# Mutating a minibinder against a helix-turn-helix protein

A phenylalanine on a helix, with arginines nearby, is the landmark of this site on the target, a helix-turn-helix type 11 domain-containing protein from Gammaproteobacteria. A 64-residue minibinder covers it mainly with its second and third helices.

Target sequence: MTAQAGKTRALFYRRLYIAYLIDTGAAASVPVICRRTGMPRRTVQNVIQKMPDIGIQCRFSGGTRNGHYVIDDWGPIRRDWIEANLGRIRHAINCAPLTDSPQSSATKAL

Starting binder: MSIIEEILKKLKKAKNKDDMHEFMFEQFDEFDKRFDEDGSASEEEVDRYMKFLFKIIIAYLKSS

Modelled complex:
């Protein structure tokens, strides 16, 4: 089903979704986020770099082996809103279904 | 008339964080309607708009 969201909403949802994965611990490093979302590394890095533009404070923590991002402040954004709307968010950004599929094998890369 | 005045007028009506989220999405949809009617707006243009909008939102929240 085609997403109803326009481009601006979809790009905003992308930032929310990645911040959510970081904050819940589901995926908090670039490689894990890439695998979970199917997004290219450069895209994920750019989204993280742009978190401050929407008031989200995000920092890198830890050493070389255990490093990960942390959300220090959600700013004007409500995480519980994201949780209540995850299906819509994932659909709008055309992210691989977080819930199940990806069967991983859907991408030849595995 | 001015985009900033429109934003501030609507922003002042938001009573809670749920209203604030509704406001954000209304602004995104207005931008898409005005400037991306055929999908031609670049990601750079969208990023500039989001930065602009959120600068206003954050400043408003600090002043209230």
């Amino acid at each position: 089903m085609t997403a109803q969201a326009g481009k601006t909403r979809a790009l905003f949802y992308r930032r929310l979704y990645i911040a959510y994965l970081i904050d819940t611990g589901a995926a908090a490093s670039v490689p894990v986020i890439c695998r979970r979302t199917g997004m290219p590394r450069r895209t994920v890095q750019n989204v993280i770099q742009k978190m401050p533009d929407i008031g989200i404070q995000c920092r890198f923590s830890g050493g070389t082996r255990n490093g990960h991002y942390v959300i220090d402040d959600w700013g004007p954004i409500r995480r519980d809103w994201i949780e209540a709307n995850l299906g819509r968010i994932r659909h709008a950004i055309n992210c691989a279904p977080l819930t199940d599929s990806p069967q991983s094998s859907a991408t030849k890369a595995l | 008339m001015s985009i900033i005045e429109e934003i501030l007028k609507k922003l002042k009506k938001a009573k809670n964080k749920d209203d604030m989220h509704e406001f954000m999405f209304e602004q995104f949809d207005e931008f898409d309607k005005r400037f991306d009617e055929d999908g031609s707006a670049s990601e750079e243009e969208v990023d500039r708009y989001m930065k602009f909008l959120f600068k206003i939102i954050i400043a408003y929240l600090k002043s209230s």

That landmark, target Phe12, meets binder Phe25, Phe28, Met50 and Phe54. Around it, binder aspartates pair with target Lys7, Arg9, Arg15, Lys50 and Arg78. Every structure here is modelled, and every binding verdict is a prediction, not a measurement. Each mutant is made from the running best, initially the starting binder.

1. With the running best as the baseline, mutating valine 46 and phenylalanine 54 to tyrosine lowers predicted affinity sharply. Both third-helix positions keep their partners, and Tyr54 adds target Ile77, but binder Met24 loses target Pro76 and Ile77. The larger, more polar side chains may push the neighbouring helix out of place.

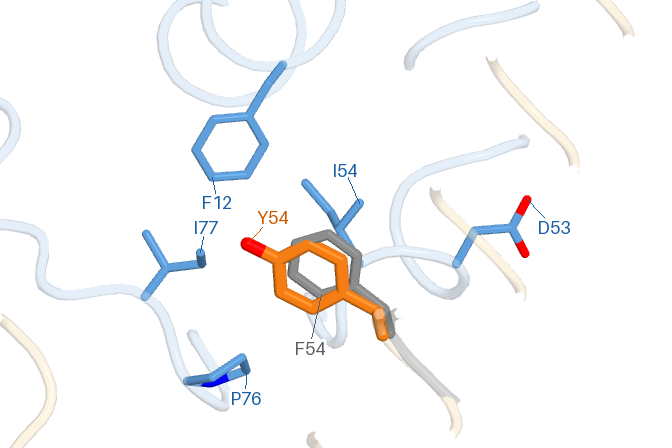
Phenylalanine 54 (gray, old binder overlaid on the new pose) to tyrosine (orange), with target Phe12, Ile54, Pro76 and Ile77 (blue). In every panel, a dashed line is a polar contact in that particular model; the description keeps to bonds found in a majority of the models.

2. Aspartate 29 to glutamate with phenylalanine 54 to asparagine is a large predicted regression from the running best. Glu29, on the second helix, keeps the salt bridge to target Arg9. Asn54 hydrogen-bonds to the backbone of target Pro52 but gives up target Phe12 and Pro76, probably a poor trade on a hydrophobic patch.

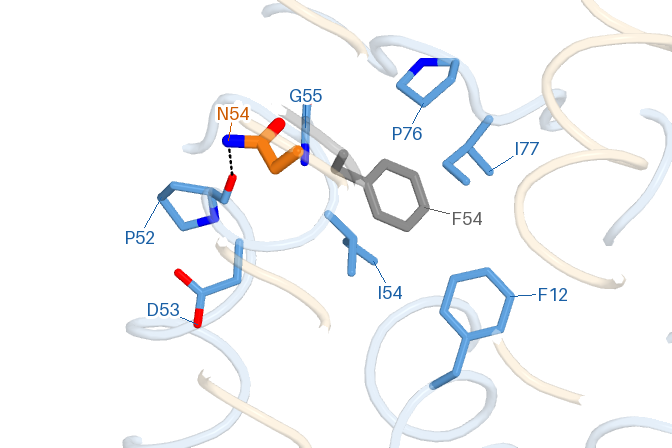
Phenylalanine 54 to asparagine, with target Phe12, Pro52, Ile54 and Pro76.

3. Isoleucine 58 to valine with leucine 61 to arginine hardly moves predicted binding. The original residues, late in the third helix, only graze the target. Both replacements rest against target Pro76, and Arg61 hydrogen-bonds to the backbone of target Gly75. Such peripheral contacts seem to add little, and neither mutation is kept.

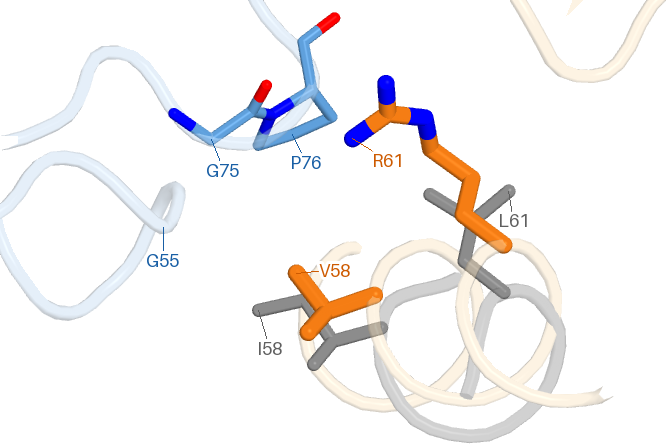
Leucine 61 to arginine and isoleucine 58 to valine, with target Gly55, Gly75 and Pro76.

4. The predicted effect of phenylalanine 25 to tyrosine with isoleucine 58 to histidine is weaker binding. From the second helix, Phe25 touches target Arg9, Phe12, Tyr13 and Trp81, whereas Tyr25 keeps only Arg9 and Tyr13. Its hydroxyl may be hard to accommodate among these rings. His58 finds no lasting partner.

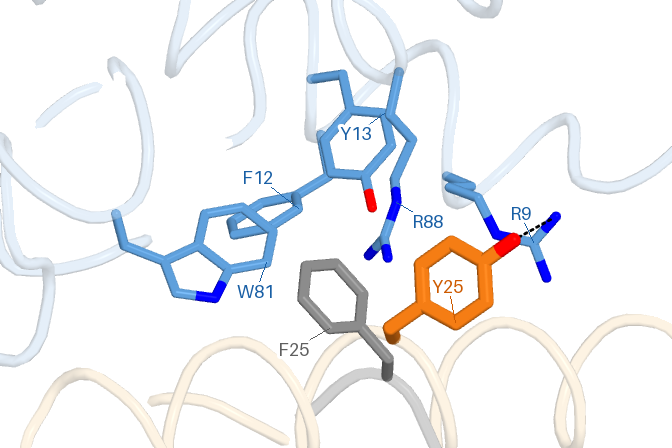
Phenylalanine 25 to tyrosine, with target Arg9, Phe12, Tyr13 and Trp81.

5. With phenylalanine 28 to isoleucine and methionine 50 to tyrosine, modelled binding trails that of the running best. Ile28, on the second helix, keeps target Phe12 but loses Thr8 and Arg9. Tyr50, on the third, hydrogen-bonds to the backbone of target Thr8 but leaves target Leu11, Arg15 and Ile54. A rigid ring may follow this surface less well than flexible methionine.

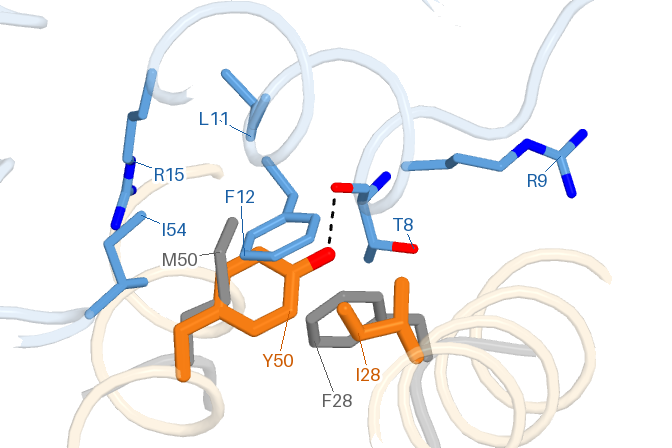
Methionine 50 to tyrosine and phenylalanine 28 to isoleucine, with target Thr8, Leu11 and Phe12.

6. For glycine 39 to tyrosine with methionine 50 to serine, the prediction is worse binding. Position 39, in the loop between the contacting helices, loses its backbone hydrogen bond to target Lys7. Ser50 appears too short to cover target Leu11, Phe12 and Ile54 as methionine does. Either loss could be responsible.

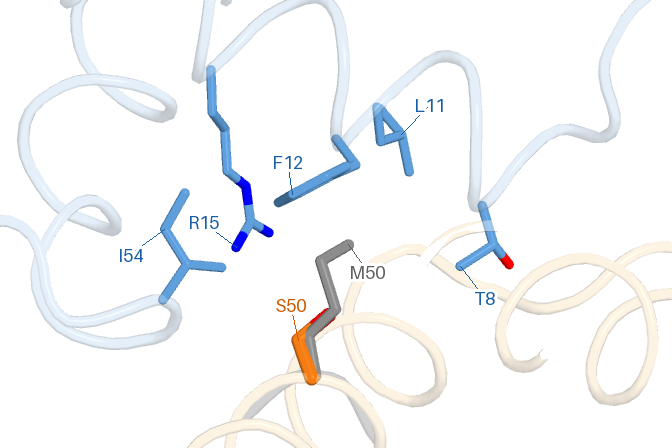
Methionine 50 to serine, with target Leu11, Phe12, Arg15 and Ile54.

7. Glutamate 43 to methionine with methionine 50 to glutamine keeps predicted affinity at baseline. Met43, early in the third helix, retains target Leu11 and adds Lys7. Gln50 still lies against target Leu11, Phe12 and Ile54, and hydrogen-bonds to target Arg15 and the Thr8 backbone. Its methionine-like length and flexibility may explain the tolerance. The running best is unchanged.

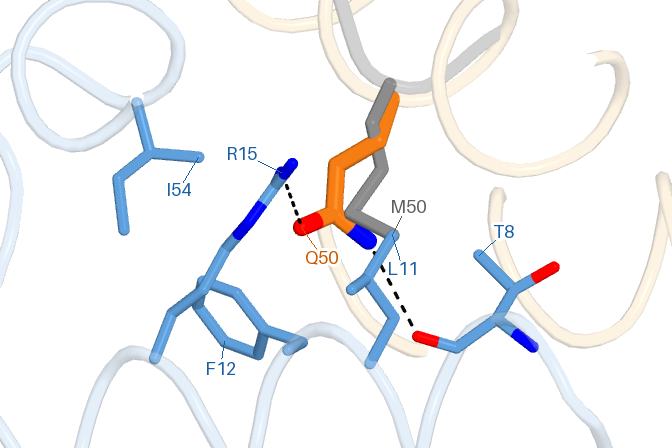
Methionine 50 to glutamine, old binder overlaid on the new pose, with target Thr8, Phe12 and Arg15.

8. Phenylalanine 28 to tyrosine with glutamate 43 to isoleucine marks a steep drop in computed binding. Tyr28 holds target Thr8 and Phe12 but loses Arg9, while Ile43 only brushes target Leu11, glutamate's former partner. Burying a hydroxyl could be costly, but these modest contact changes do not explain so large a drop.

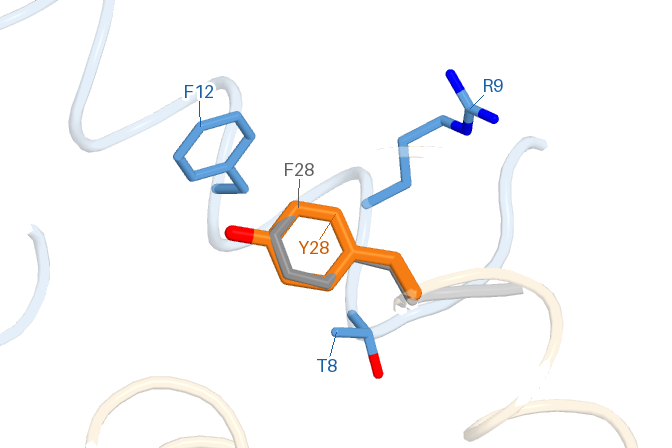
Phenylalanine 28 to tyrosine, with target Thr8, Arg9 and Phe12.

9. Lysine 17 to glutamate with isoleucine 58 to asparagine makes little difference to predicted binding. Lys17, on the first helix, leans on target Arg78; Glu17 makes no stable contact despite its complementary charge. Asn58, like isoleucine, merely skims the target. Neither position seems to contribute much here, and the mutations are dropped.

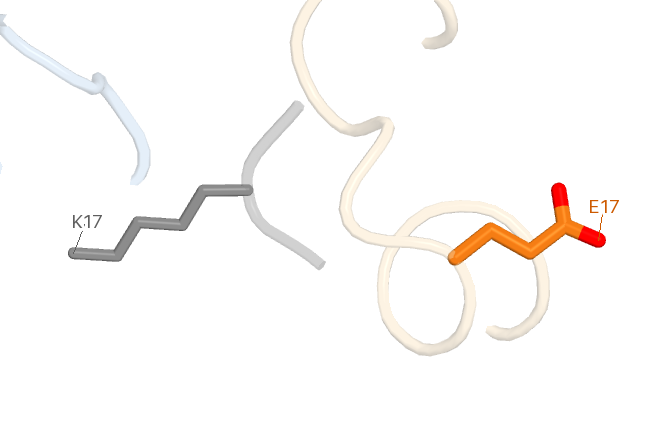
Lysine 17 to glutamate, old binder overlaid on the new pose, with no target residue near enough to draw.

10. Together, phenylalanine 25 to tyrosine and phenylalanine 28 to valine are expected to weaken binding. Val28 keeps the ring's partners, though with a smaller side chain. Tyr25 this time retains target Phe12 and Trp81 and loses Arg9 and Tyr13. Neither mutant carrying Tyr25 covers the whole patch, which suggests a poor fit.

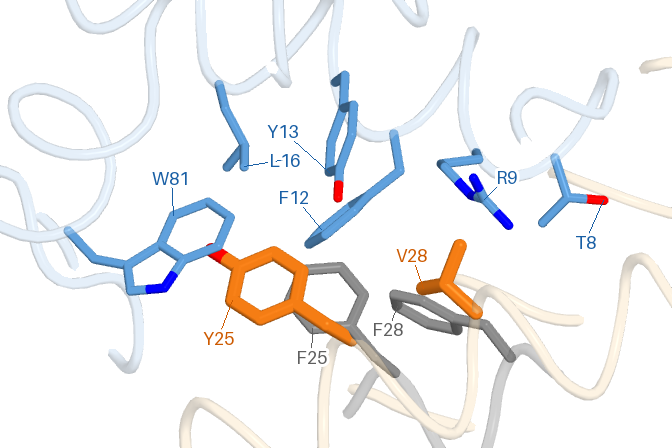
Phenylalanine 25 to tyrosine and phenylalanine 28 to valine, with target Arg9, Phe12, Tyr13 and Trp81.

11. With lysine 17 to serine and alanine 41 to proline, modelled binding surpasses that of the running best. Ser17 lets go of target Arg78, and Pro41 keeps alanine's backbone hydrogen bond to target Lys7. Other contacts disappear, including binder Asp36's salt bridge to that lysine, so contacts do not explain the gain. Proline may stiffen the loop in its bound shape. Both mutations are carried forward.

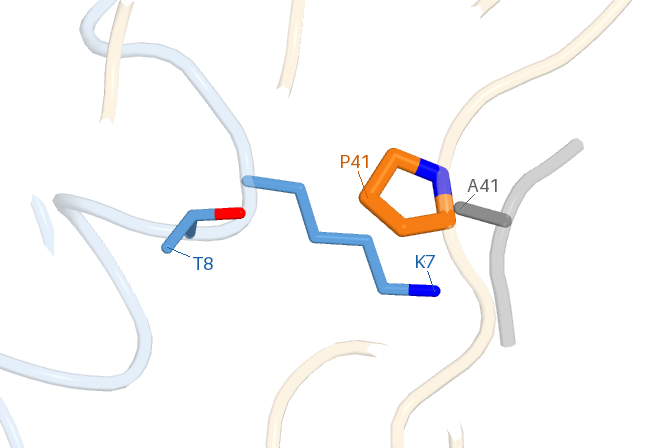
Alanine 41 to proline, with target Lys7 and Thr8.

12. For aspartate 18 to asparagine with phenylalanine 25 to leucine, the prediction is better binding. Loop residue 18 loses its salt bridge to target Arg78, while Leu25 keeps target Arg9, Phe12, Tyr13 and Trp81. Binder Glu22 gains a salt bridge to target Arg88, and binder Ile58 reaches target Pro76. The smaller leucine may let the helices settle closer, though its effect is not isolated. Both mutations join the running best.

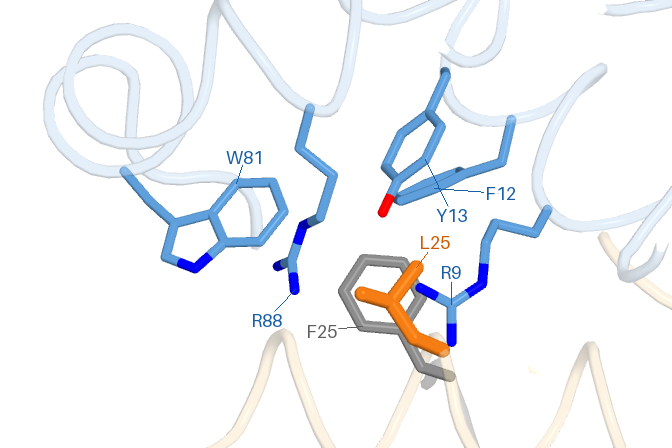
Phenylalanine 25 to leucine, with target Phe12, Tyr13, Trp81 and Arg88.

13. Against the running best, phenylalanine 28 to serine with phenylalanine 31 to asparagine leaves predicted affinity about level. Ser28 loses target Phe12. One helical turn along, Asn31 hydrogen-bonds to target Thr8, which Phe31 scarcely reaches, and binder Met24 picks up target Phe12. These gains may offset the missing ring. The mutant is not retained.

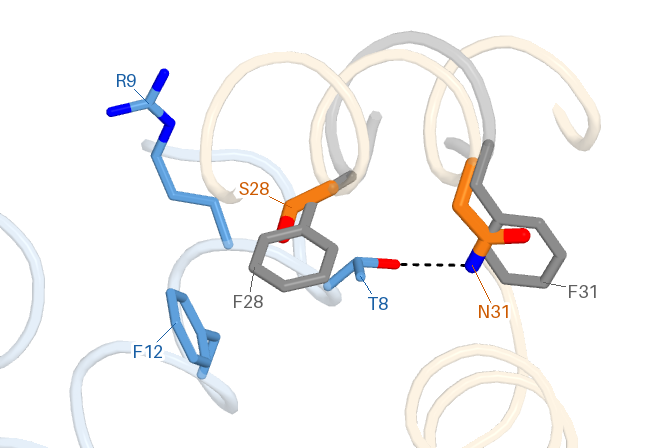
Phenylalanine 28 to serine and phenylalanine 31 to asparagine, with target Thr8, Arg9 and Phe12.

14. Histidine 21 to tyrosine with leucine 25 to phenylalanine is a step down in computed binding. Tyr21, on the second helix, keeps the hydrogen bond to the backbone of target Arg78 but no longer nestles against that residue. Phe25 has the same partners as leucine, yet binder Glu22 loses target Arg88. Extra bulk at either position may hold the helix away.

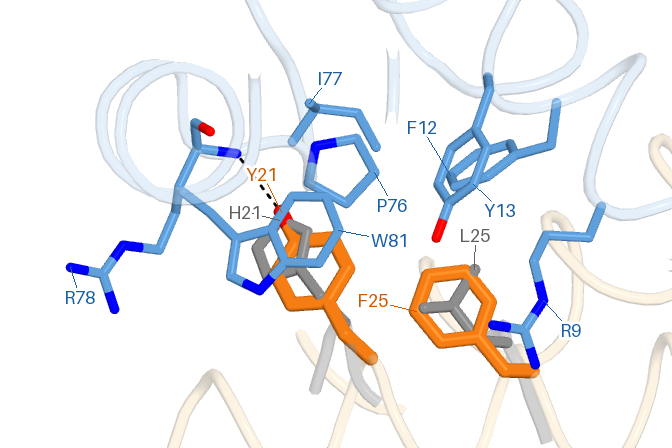
Leucine 25 to phenylalanine and histidine 21 to tyrosine, with target Phe12, Arg78 and Trp81.

15. Phenylalanine 28 to methionine with methionine 50 to leucine does not appreciably shift predicted binding. Met28 preserves the contacts with target Thr8, Arg9 and Phe12, plausibly standing in for the hydrophobic ring. Leu50 keeps target Thr8 but loses Phe12 and Ile54; the contacts do not show why this is tolerated. The running best stands.

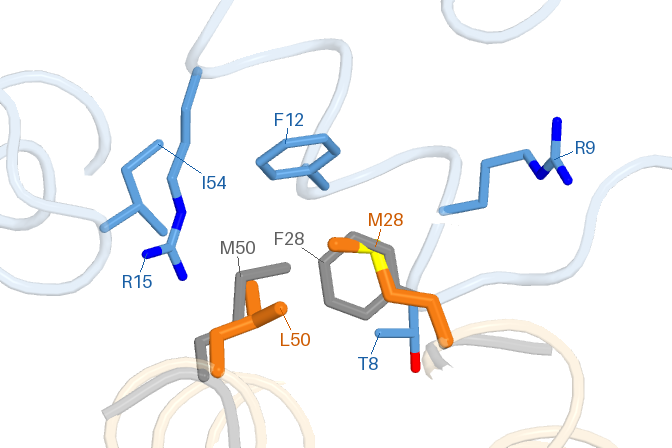
Methionine 50 to leucine and phenylalanine 28 to methionine, with target Thr8, Phe12 and Ile54.

16. The modelled effect of valine 46 to leucine with leucine 61 to valine is to weaken binding. Leu46 still meets target Thr8 and Leu11, but binder Pro41 loses its hydrogen bond to target Lys7, perhaps because the larger side chain displaces the loop. The shorter Val61 falls away from target Pro76, which may also matter.

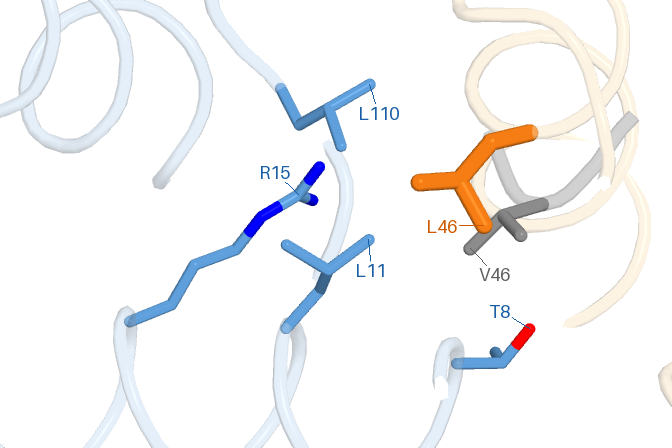
Valine 46 to leucine, with target Thr8, Leu11 and Arg15.

17. With glutamate 22 to leucine and phenylalanine 54 to alanine, predicted binding falls far behind that of the running best. Leu22, on the second helix, trades the salt bridge with target Arg88 for contact with target Trp81. Ala54 retains target Ile54 but loses Phe12 and Pro76, probably leaving a gap where the ring sat.

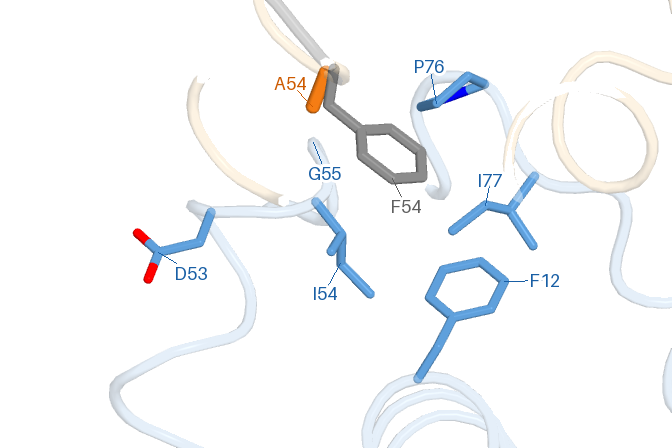
Phenylalanine 54 to alanine, with target Phe12, Ile54 and Pro76.

The overall best is mutant 12, which carries lysine 17 to serine, aspartate 18 to asparagine, phenylalanine 25 to leucine and alanine 41 to proline. It is predicted to bind far better than the starting binder, and its interface is modelled with confidence.

Final binder: MSIIEEILKKLKKAKNSNDMHEFMLEQFDEFDKRFDEDGSPSEEEVDRYMKFLFKIIIAYLKSS

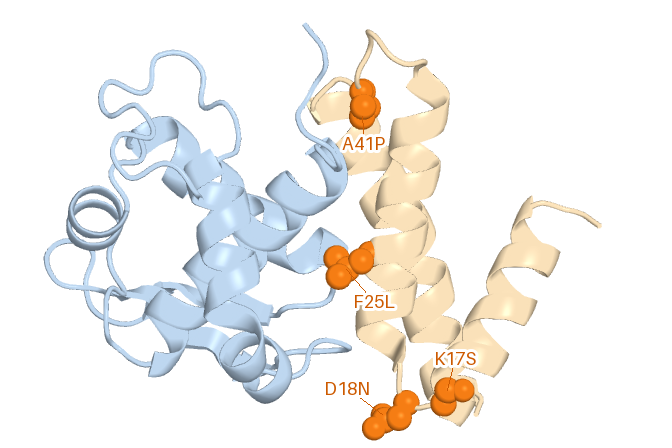
The final complex, with the target pale blue, the binder pale orange and the mutated side chains as orange spheres.

The predictions favor a hydrophobic centre over target Phe12, although paired mutations leave individual contributions uncertain. Phenylalanine at binder position 54 has the strongest support, since every mutant replacing it fares far worse. Leucine suits position 25, and compact valine suits 46. Position 50 accepts methionine, glutamine or leucine. Position 28 accepts phenylalanine or methionine, or serine when accompanied by Asn31.

Around that centre, the favored design pairs binder Glu22, Asp29 and Asp47 with target Arg88, Arg9 and Arg15, respectively. Hydrogen bonds link binder His21 to target Arg78, binder Asp32 to target Thr8, and the backbone of binder Pro41 to target Lys7. The predictions argue against tyrosine at binder positions 21, 25, 28, 50 and 54, extra bulk at 46, and very short side chains at 50 or 54.